# Replacements in a minibinder against a bacterial ABC-type quaternary amine transporter

The target was a bacterial ABC-type quaternary amine transporter.

Target sequence, possibly a single domain: MASIKFDNISFSYGDRQILKNFSLEVDDSQIMCLVGPSGCGKTTLIRCLLGFNKPSTGEIWIGDRCVFSQARRINIPPERRDVGVVFQDYAVWPHMTVLENVCYPMKKRRMPKTEVKQRAENALKQVRMSEYAGYLPSQLSGGQQQRVAIARALVSSDAVIVMDEPITNLDAKLREEMLIEIRQIQKNIGTTIFYITHDQEASLQLCDKMAIMNREGELCQLGADEDIILRPANRFVFEFIGVSNFFTLCKKGKDWCFSGNGKMVFDGKVPAQYEQAGTVDMGVRPNNITFDSASPLKAAVKRSVFLGSEYDYFVDFNGKEIRVQKNAFDANQAGTVEREGETVGLKFISPEFYPAVGKEENL

Starting binder sequence: MMAYEIIKKVLDRIESGKFKPDKSERKVVEFAREVAKLVLKKAKNEDDVDEILEKEAKKINGNNNFLFQILVFLLDDR

Structure prediction before any mutation:
Amino acid sequence: MASIKFDNISFSYGDRQILKNFSLEVDDSQIMCLVGPSGCGKTTLIRCLLGFNKPSTGEIWIGDRCVFSQARRINIPPERRDVGVVFQDYAVWPHMTVLENVCYPMKKRRMPKTEVKQRAENALKQVRMSEYAGYLPSQLSGGQQQRVAIARALVSSDAVIVMDEPITNLDAKLREEMLIEIRQIQKNIGTTIFYITHDQEASLQLCDKMAIMNREGELCQLGADEDIILRPANRFVFEFIGVSNFFTLCKKGKDWCFSGNGKMVFDGKVPAQYEQAGTVDMGVRPNNITFDSASPLKAAVKRSVFLGSEYDYFVDFNGKEIRVQKNAFDANQAGTVEREGETVGLKFISPEFYPAVGKEENL
Amino acid sequence: MMAYEIIKKVLDRIESGKFKPDKSERKVVEFAREVAKLVLKKAKNEDDVDEILEKEAKKINGNNNFLFQILVFLLDDR
Repeated sequence: MASIKFDNISFSYGDRQILKNFSLEVDDSQIMCLVGPSGCGKTTLIRCLLGFNKPSTGEIWIGDRCVFSQARRINIPPERRDVGVVFQDYAVWPHMTVLENVCYPMKKRRMPKTEVKQRAENALKQVRMSEYAGYLPSQLSGGQQQRVAIARALVSSDAVIVMDEPITNLDAKLREEMLIEIRQIQKNIGTTIFYITHDQEASLQLCDKMAIMNREGELCQLGADEDIILRPANRFVFEFIGVSNFFTLCKKGKDWCFSGNGKMVFDGKVPAQYEQAGTVDMGVRPNNITFDSASPLKAAVKRSVFLGSEYDYFVDFNGKEIRVQKNAFDANQAGTVEREGETVGLKFISPEFYPAVGKEENL
Repeated sequence: MMAYEIIKKVLDRIESGKFKPDKSERKVVEFAREVAKLVLKKAKNEDDVDEILEKEAKKINGNNNFLFQILVFLLDDR
């Protein structure tokens, strides 16, 4: 198996810059999830790796093999890069059987027929599609078609597989099953996977490392999924990885007050680094807000929704609708289920603080 | 245009008679020929290539990247 390295990759469509000195290393035999908003440059980066787009600067390496270097004038053609690829749209050839689809890359390389057959059958076994070898794609579900695409990618490369939004078009049940299967295939084979998506939740279930891109095509944070969740590097990462509530706090005397209401004093600790600016943005997760009748921070419950394990509340606080989540078991056991129209007190637990709107971190 | 040059190479190989498609490949080669001719005739920049590939790929239930991968497979002669 092989690593992937992007070293200072730049790319533009005419005057519109998509990637600017972008660097990322995908470790050998791991799953790297690259996550970001639609249109942020993720697909452009894949196209540069595949040799479909030519970067204006930098280098690309697959293991110890340089496939692109602007400085050394290296640009390996796409057909010689040996990257397995899975695309979003169940991309299988509709008039070829399952077996023919999986065999096709190897036939084009003129591999011996016995090797082609053996590798194709093994790949189909790995995705649990052996009994469907003679089927046409029209006879398959979307999930089964995607398994065929995965099998074809497995025979296309011994080194690396790129997956570009591979489960986005599947229904929710199939998506979970496919994530489990992709993880199991990677664990069994030890292949390197570069997984591209806008779906952070899927990424948390799948990846060894996560890389977050912002809308400008910049790498915002790279690390293990736990570190990104517990210690978001900036407000964009905080908002991107989950439902969030944000408040602007303004310093008034020695107190920090909610913007637009000097009577609403925040009762927690604001980091000293924001004292000079006199304003700060506070982020808090819905499940880190609790109802506390002793709190002077009053809000009105606008809606409550029972979601099984959770109550999901929409409350009006300081003229803004915010989200609060309460464990349903805890609420039912305590006999406390807040209703629409009730006034509640709010308590904020473990908020995160970021420079106020208009700082670079919020862009 | 790198994508345009790749597509031009595919058409040159198809028109040269170097491909000996079997039954399952004949529709692939015919489709690829039609797509390549359309790109060479109409595309003026990389955005045009991407738009043409996206439109044609929907005919085979795919996207422009999948269609481009198929075209790349037609160039592989190892």

All structures and outcomes here came from computed predictions of the interface, not from measurements.

## Glycine 62 to arginine

Binder loop residue Gly62, which grazed target Asp89, became arginine. This mutant's predicted binding was far weaker than that of the starting design, which remained the current lead. No reliable bound arrangement emerged, so contacts could not explain the result. The loop may have needed glycine's small size or backbone freedom.

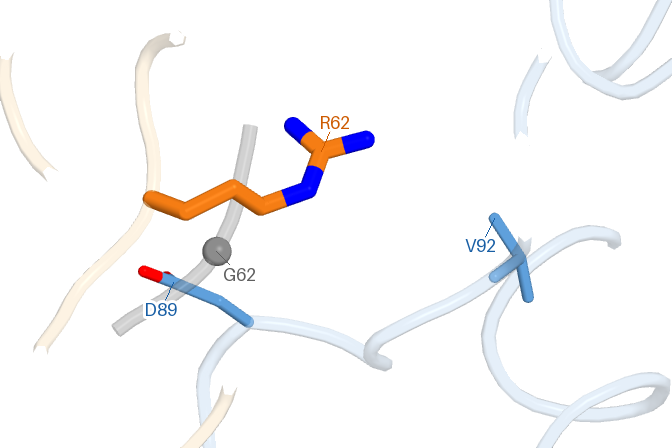
Glycine 62 to arginine, with the old residue gray, the new side chain orange, and target Asp89 and Val92 blue. Dashes in these pictures mark polar contacts in a single prediction; only those that persist from model to model count as bonds in the text.

## Isoleucine 60 to phenylalanine

Binder Ile60, in helix 3, rested against target Trp93 and Pro94. Replacing it with phenylalanine was predicted to disfavor binding, and isoleucine stayed. The mutant could not be placed confidently on the target. Possibly a rigid aromatic ring did not fit where the compact, branched side chain had sat.

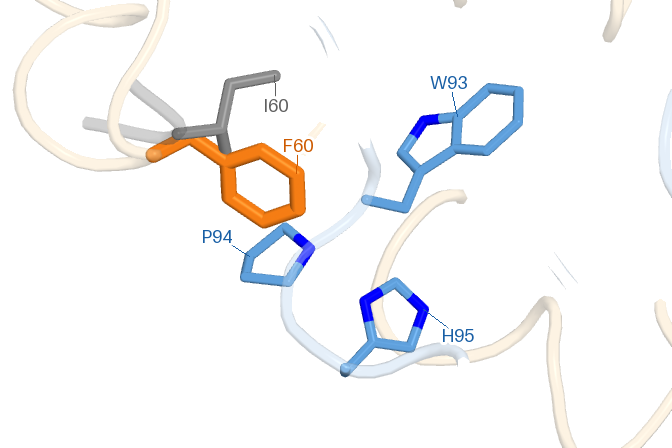
Isoleucine 60 to phenylalanine, with target Trp93, Pro94 and His95.

## Isoleucine 70 to leucine

This mutant put leucine in place of binder Ile70, which met target Trp93 from helix 4. The prediction was enhanced binding, and Leu70 entered the current lead. Leucine touched the same tryptophan, so the contacts did not explain the gain. Its different branching may have suited the ring or the helix better.

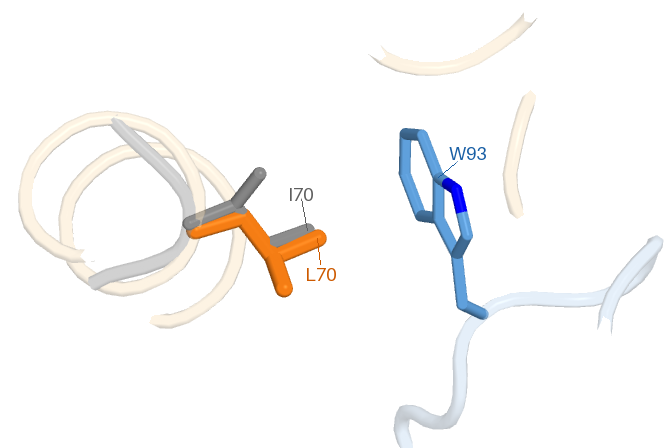
Isoleucine 70 to leucine, with target Trp93.

## Phenylalanine 68 to isoleucine

Binder Phe68, lying against target Phe52 from helix 4, became isoleucine. The computed interface was likely better than the current lead's, and the replacement was kept. Ile68 still met Phe52, while binder Met2 gained contact with target Phe52 and Asn53. The smaller side chain may have let helix 1 settle onto the same patch.

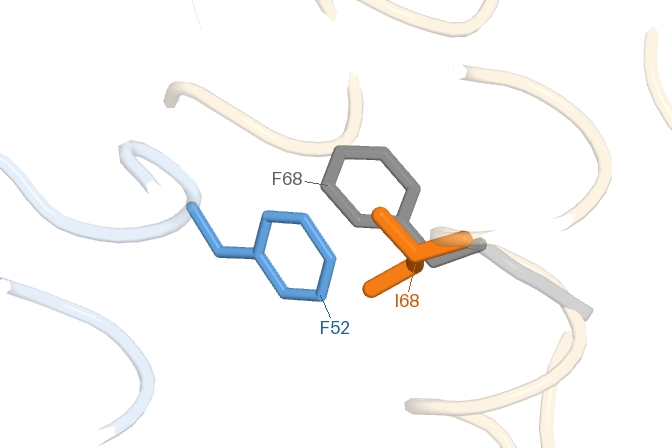
Phenylalanine 68 to isoleucine, with target Phe52.

## Asparagine 65 to tyrosine

Binder Asn65, in helix 4, hydrogen-bonded to target Arg47 and touched target Phe87. Tyrosine here was predicted to be highly detrimental to binding, and was dropped.

Tyr65 lay against target Thr43, Arg47 and Phe87, but hydrogen-bonded to the Thr43 backbone instead of Arg47. Binder Phe66 and Gln69 gained contact with Phe87, and Gln69 left target Phe52. The bulky ring probably disturbed the seating of helix 4.

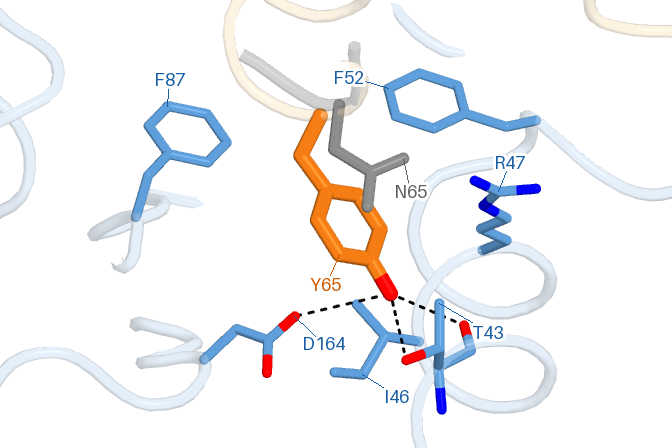
Asparagine 65 to tyrosine, with target residues including Thr43, Arg47 and Phe87.

## Glutamate 25 to phenylalanine

Binder Glu25, in helix 2, leaned on and hydrogen-bonded to target Tyr104 and formed a salt bridge with target Lys108. With phenylalanine there, modelled binding was weaker than that of the current lead, which stood.

Phe25 still touched Tyr104 but made neither polar interaction. Among other shifts, binder Val28 reached target Met96 and binder Asp76 approached the like-charged target Asp82. Hydrophobic contact apparently could not substitute for the carboxylate.

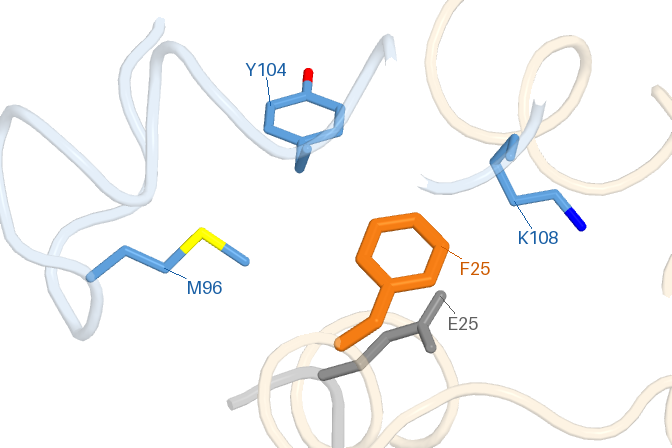
Glutamate 25 to phenylalanine, with target Met96, Tyr104 and Lys108.

## Isoleucine 60 to methionine

Binder Ile60, seated on target Trp93 and Pro94, became methionine. Applied to the current lead, the replacement was predicted to strongly disfavor binding and was not kept. As with phenylalanine, no dependable bound structure emerged. Both alternatives were hydrophobic, suggesting that isoleucine's short, branched shape mattered.

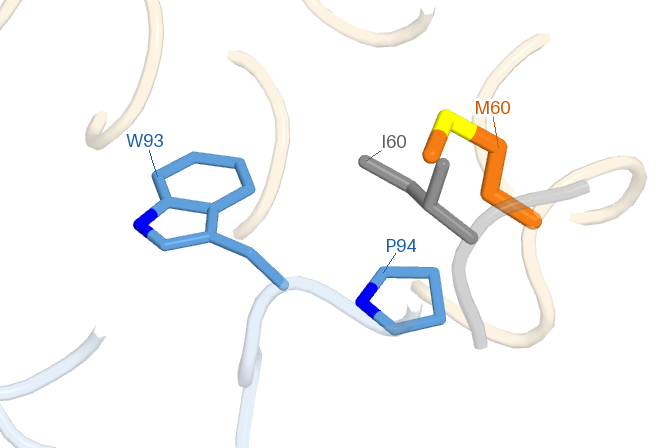
Isoleucine 60 to methionine, with target Trp93 and Pro94.

## Lysine 9 to arginine

Arginine replaced binder Lys9, a helix 1 residue with no persistent target contact. The prediction was enhanced binding, and this mutant became the current lead. Arg9 formed a salt bridge with target Glu79. Since the charge was unchanged, the gain probably came from arginine's longer reach and broad guanidinium group.

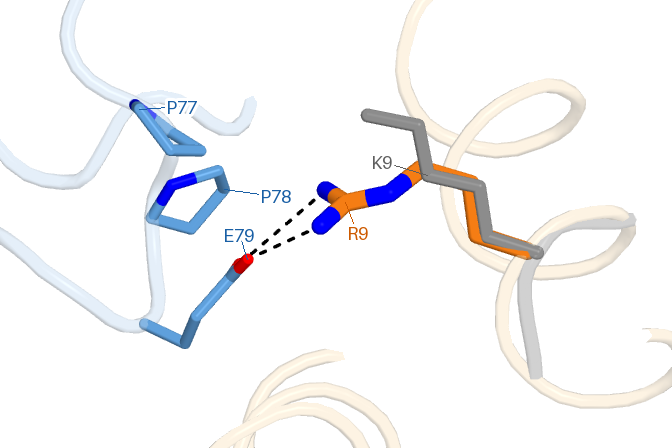
Lysine 9 to arginine, with target Pro77, Pro78 and Glu79.

## Methionine 2 to threonine and isoleucine 68 to phenylalanine

Binder Met2, which spanned target Phe52, Asn53 and Lys54 from helix 1, became threonine, while binder Ile68, also on Phe52, returned to phenylalanine. The computed interface was likely far worse than the current lead's, and neither replacement was kept.

Phe68 still met Phe52, but Thr2 only brushed it. Binder Phe31, Ile60 and Asp76 lost contact with target Trp93, Pro94 and Lys108, respectively. Phenylalanine had already ranked below isoleucine at 68. Shortening residue 2 may have added to the cost, but its share was not isolated.

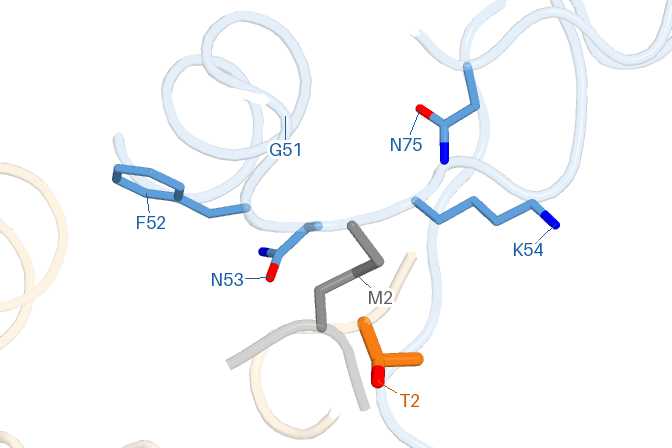
Methionine 2 to threonine, with target residues including Phe52, Asn53 and Lys54.

## Alanine 3 to methionine

Binder Ala3, in helix 1, only skimmed target Phe52. Methionine here was predicted to be detrimental to binding, so alanine stayed. Met3 made fuller contact with Phe52, and binder Asp50 gained a salt bridge with target Arg47. However, binder Phe31 and Ile60 came away from target Trp93 as binder Phe66 met it. Filling one patch may have loosened another.

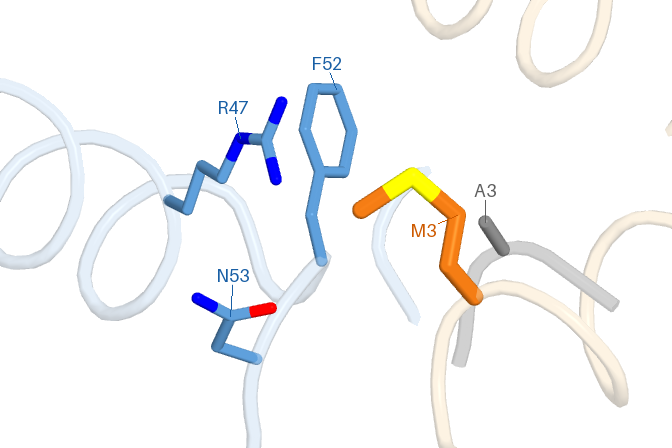
Alanine 3 to methionine, with target Arg47, Phe52 and Asn53.

## Asparagine 65 to glutamate

Binder Asn65, which touched target Arg47 and Phe87 and hydrogen-bonded to the former, became glutamate. This mutant's predicted binding was weaker than that of the current lead, and it was set aside.

Glu65 kept both neighbours, added target Thr43 and formed a salt bridge with Arg47, so the contacts offered no clear explanation. Together with the tyrosine result, this suggested a site suited to a small, neutral polar side chain.

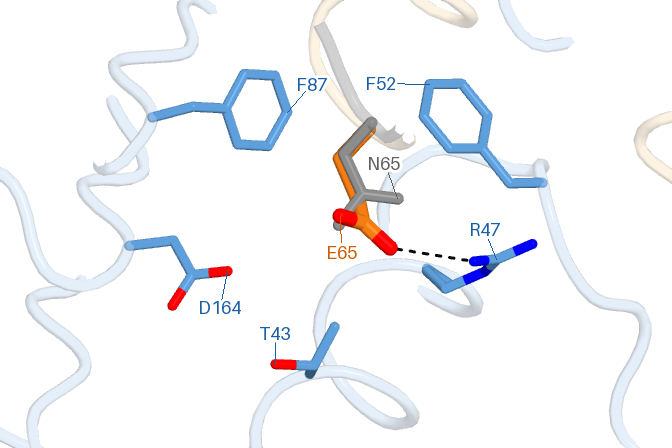
Asparagine 65 to glutamate, with target residues including Thr43, Arg47 and Phe87.

## Phenylalanine 66 to alanine and isoleucine 68 to methionine

In helix 4, binder Phe66, against target Ala91 and Val92, became alanine, and binder Ile68, against target Phe52, became methionine. Together the replacements were predicted to favor binding, and both joined the current lead.

Ala66 touched target Phe87, and Met68 stayed on Phe52. Binder Ser24 gained a backbone hydrogen bond with target His95, binder Asp50 paired with target Arg47, and binder Leu70 reached target Ala91. The binder's tail lost some packing against target Lys108 and Arg109. The helices may have seated more snugly, though neither replacement could be credited alone.

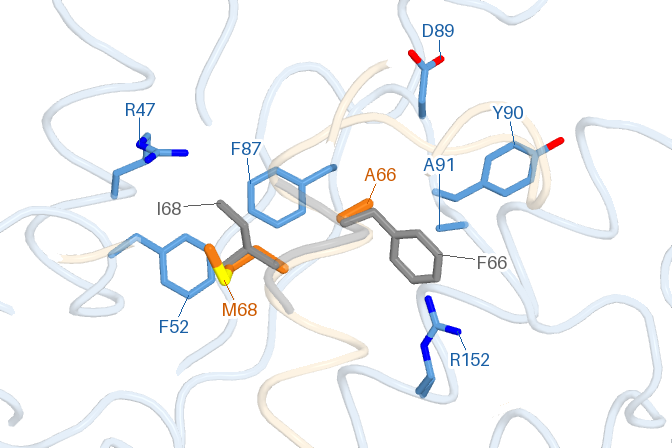
Phenylalanine 66 to alanine and isoleucine 68 to methionine, with target residues including Phe52, Phe87 and Ala91.

## Phenylalanine 19 to isoleucine

Isoleucine replaced binder Phe19, a loop residue resting on target Lys108. The prediction was essentially unchanged binding, and the current lead kept phenylalanine. Ile19 scarcely reached Lys108, while binder Ser24 gained contact with target Met96. Either the ring contributed little or the new contact offset its loss.

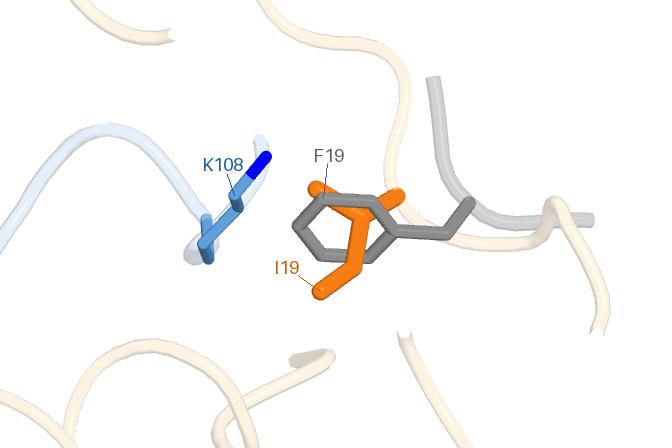
Phenylalanine 19 to isoleucine, with target Lys108.

## Lysine 20 to tyrosine and asparagine 63 to tyrosine

Two binder loop residues became tyrosine: Lys20, which grazed target Lys108, and Asn63, which lay against target Asp89. The computed interface was likely far worse than the current lead's, and both replacements were dropped.

Tyr20 found no lasting partner, and Tyr63 stayed on Asp89. Despite some gains elsewhere, target Arg47 lost its salt bridge with binder Asp50 and its packing with binder Asn65, and binder Met2 left target Lys54. Added loop bulk may have shifted the binder, but the two effects could not be separated.

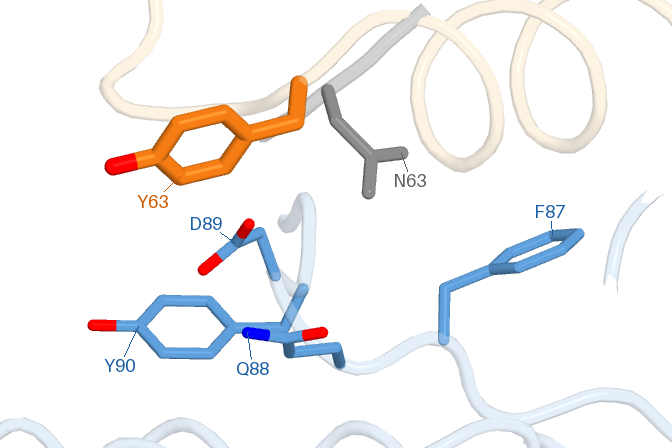
Asparagine 63 to tyrosine, with target Phe87, Gln88, Asp89 and Tyr90.

## Leucine 75 to lysine

Binder Leu75, in helix 4, leaned on target Glu79. Lysine here was predicted to be highly detrimental to binding, so leucine stayed. Lys75 kept the contact and formed a salt bridge with Glu79, but binder Arg9 lost its own. The lysine probably competed for an already paired carboxylate while giving up leucine's hydrophobic bulk.

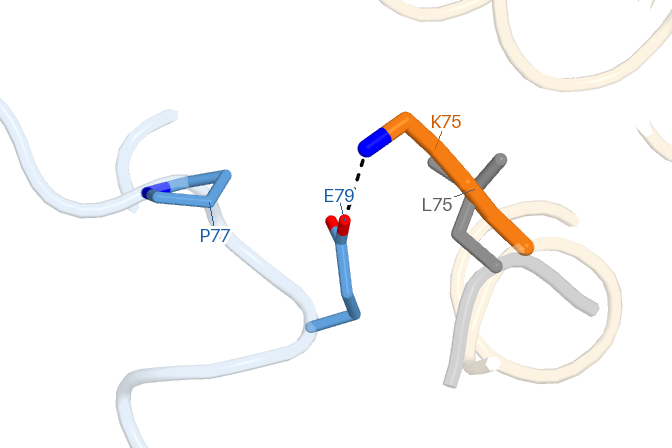
Leucine 75 to lysine, with target Pro77 and Glu79.

## Glutamine 69 to threonine

Binder Gln69, touching target Val85 from helix 4, became threonine. Modelled binding was about on par with that of the current lead, which kept glutamine. Thr69 still met Val85, while binder Val72 reached target Phe52 and binder Arg78 reached target Arg109. The position apparently tolerated a shorter polar side chain.

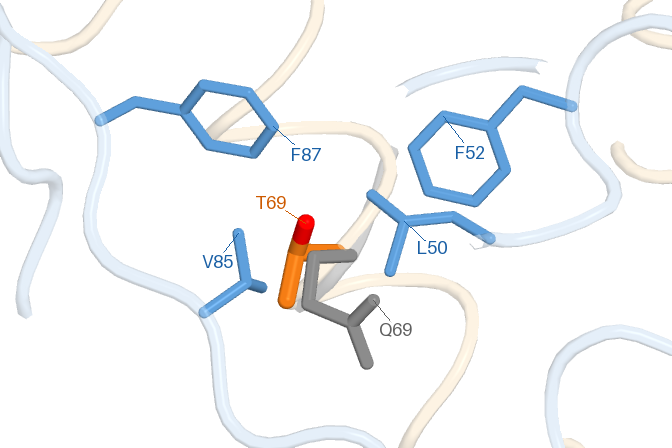
Glutamine 69 to threonine, with target Leu50, Phe52, Val85 and Phe87.

## The final design and the target's preferences

The best design carried lysine 9 to arginine, phenylalanine 66 to alanine, phenylalanine 68 to methionine (by way of isoleucine) and isoleucine 70 to leucine. Its predicted binding was far better than the starting design's, and its interface was modelled with confidence.

Final binder sequence: MMAYEIIKRVLDRIESGKFKPDKSERKVVEFAREVAKLVLKKAKNEDDVDEILEKEAKKINGNNNALMQLLVFLLDDR

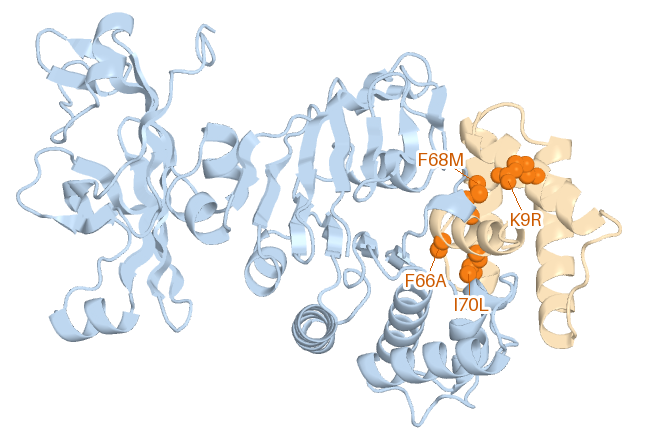
The final complex, with the target pale blue, the binder pale orange, and side chains that differ from the start as orange spheres.

The predictions favored well-fitted, nonaromatic hydrophobic side chains at the positions tested around two target rings. At target Trp93, these were binder Ile60 and Leu70. At target Phe52, they were isoleucine at binder position 68, or methionine there together with Ala66, probably helped by a long Met2. Binder Val28, Phe31 and Phe73 extended the packing across target Trp93, Tyr104 and Pro105, but were never varied.

Among polar contacts, the predictions favored binder Arg9 opposite target Glu79, binder Glu25 opposite target Lys108, and a small, neutral binder Asn65 against target Arg47 and Phe87. Binder positions 19 and 69 each tolerated the smaller residue tried.

The predictions disfavored arginine in place of binder Gly62, phenylalanine or methionine at 60, larger residues at 3 and 65, an aromatic ring at 25, and a competing positive charge at 75. A new contact or salt bridge was not enough by itself, and the favored designs tended to preserve the interactions already in place around target Trp93, Arg47 and Glu79.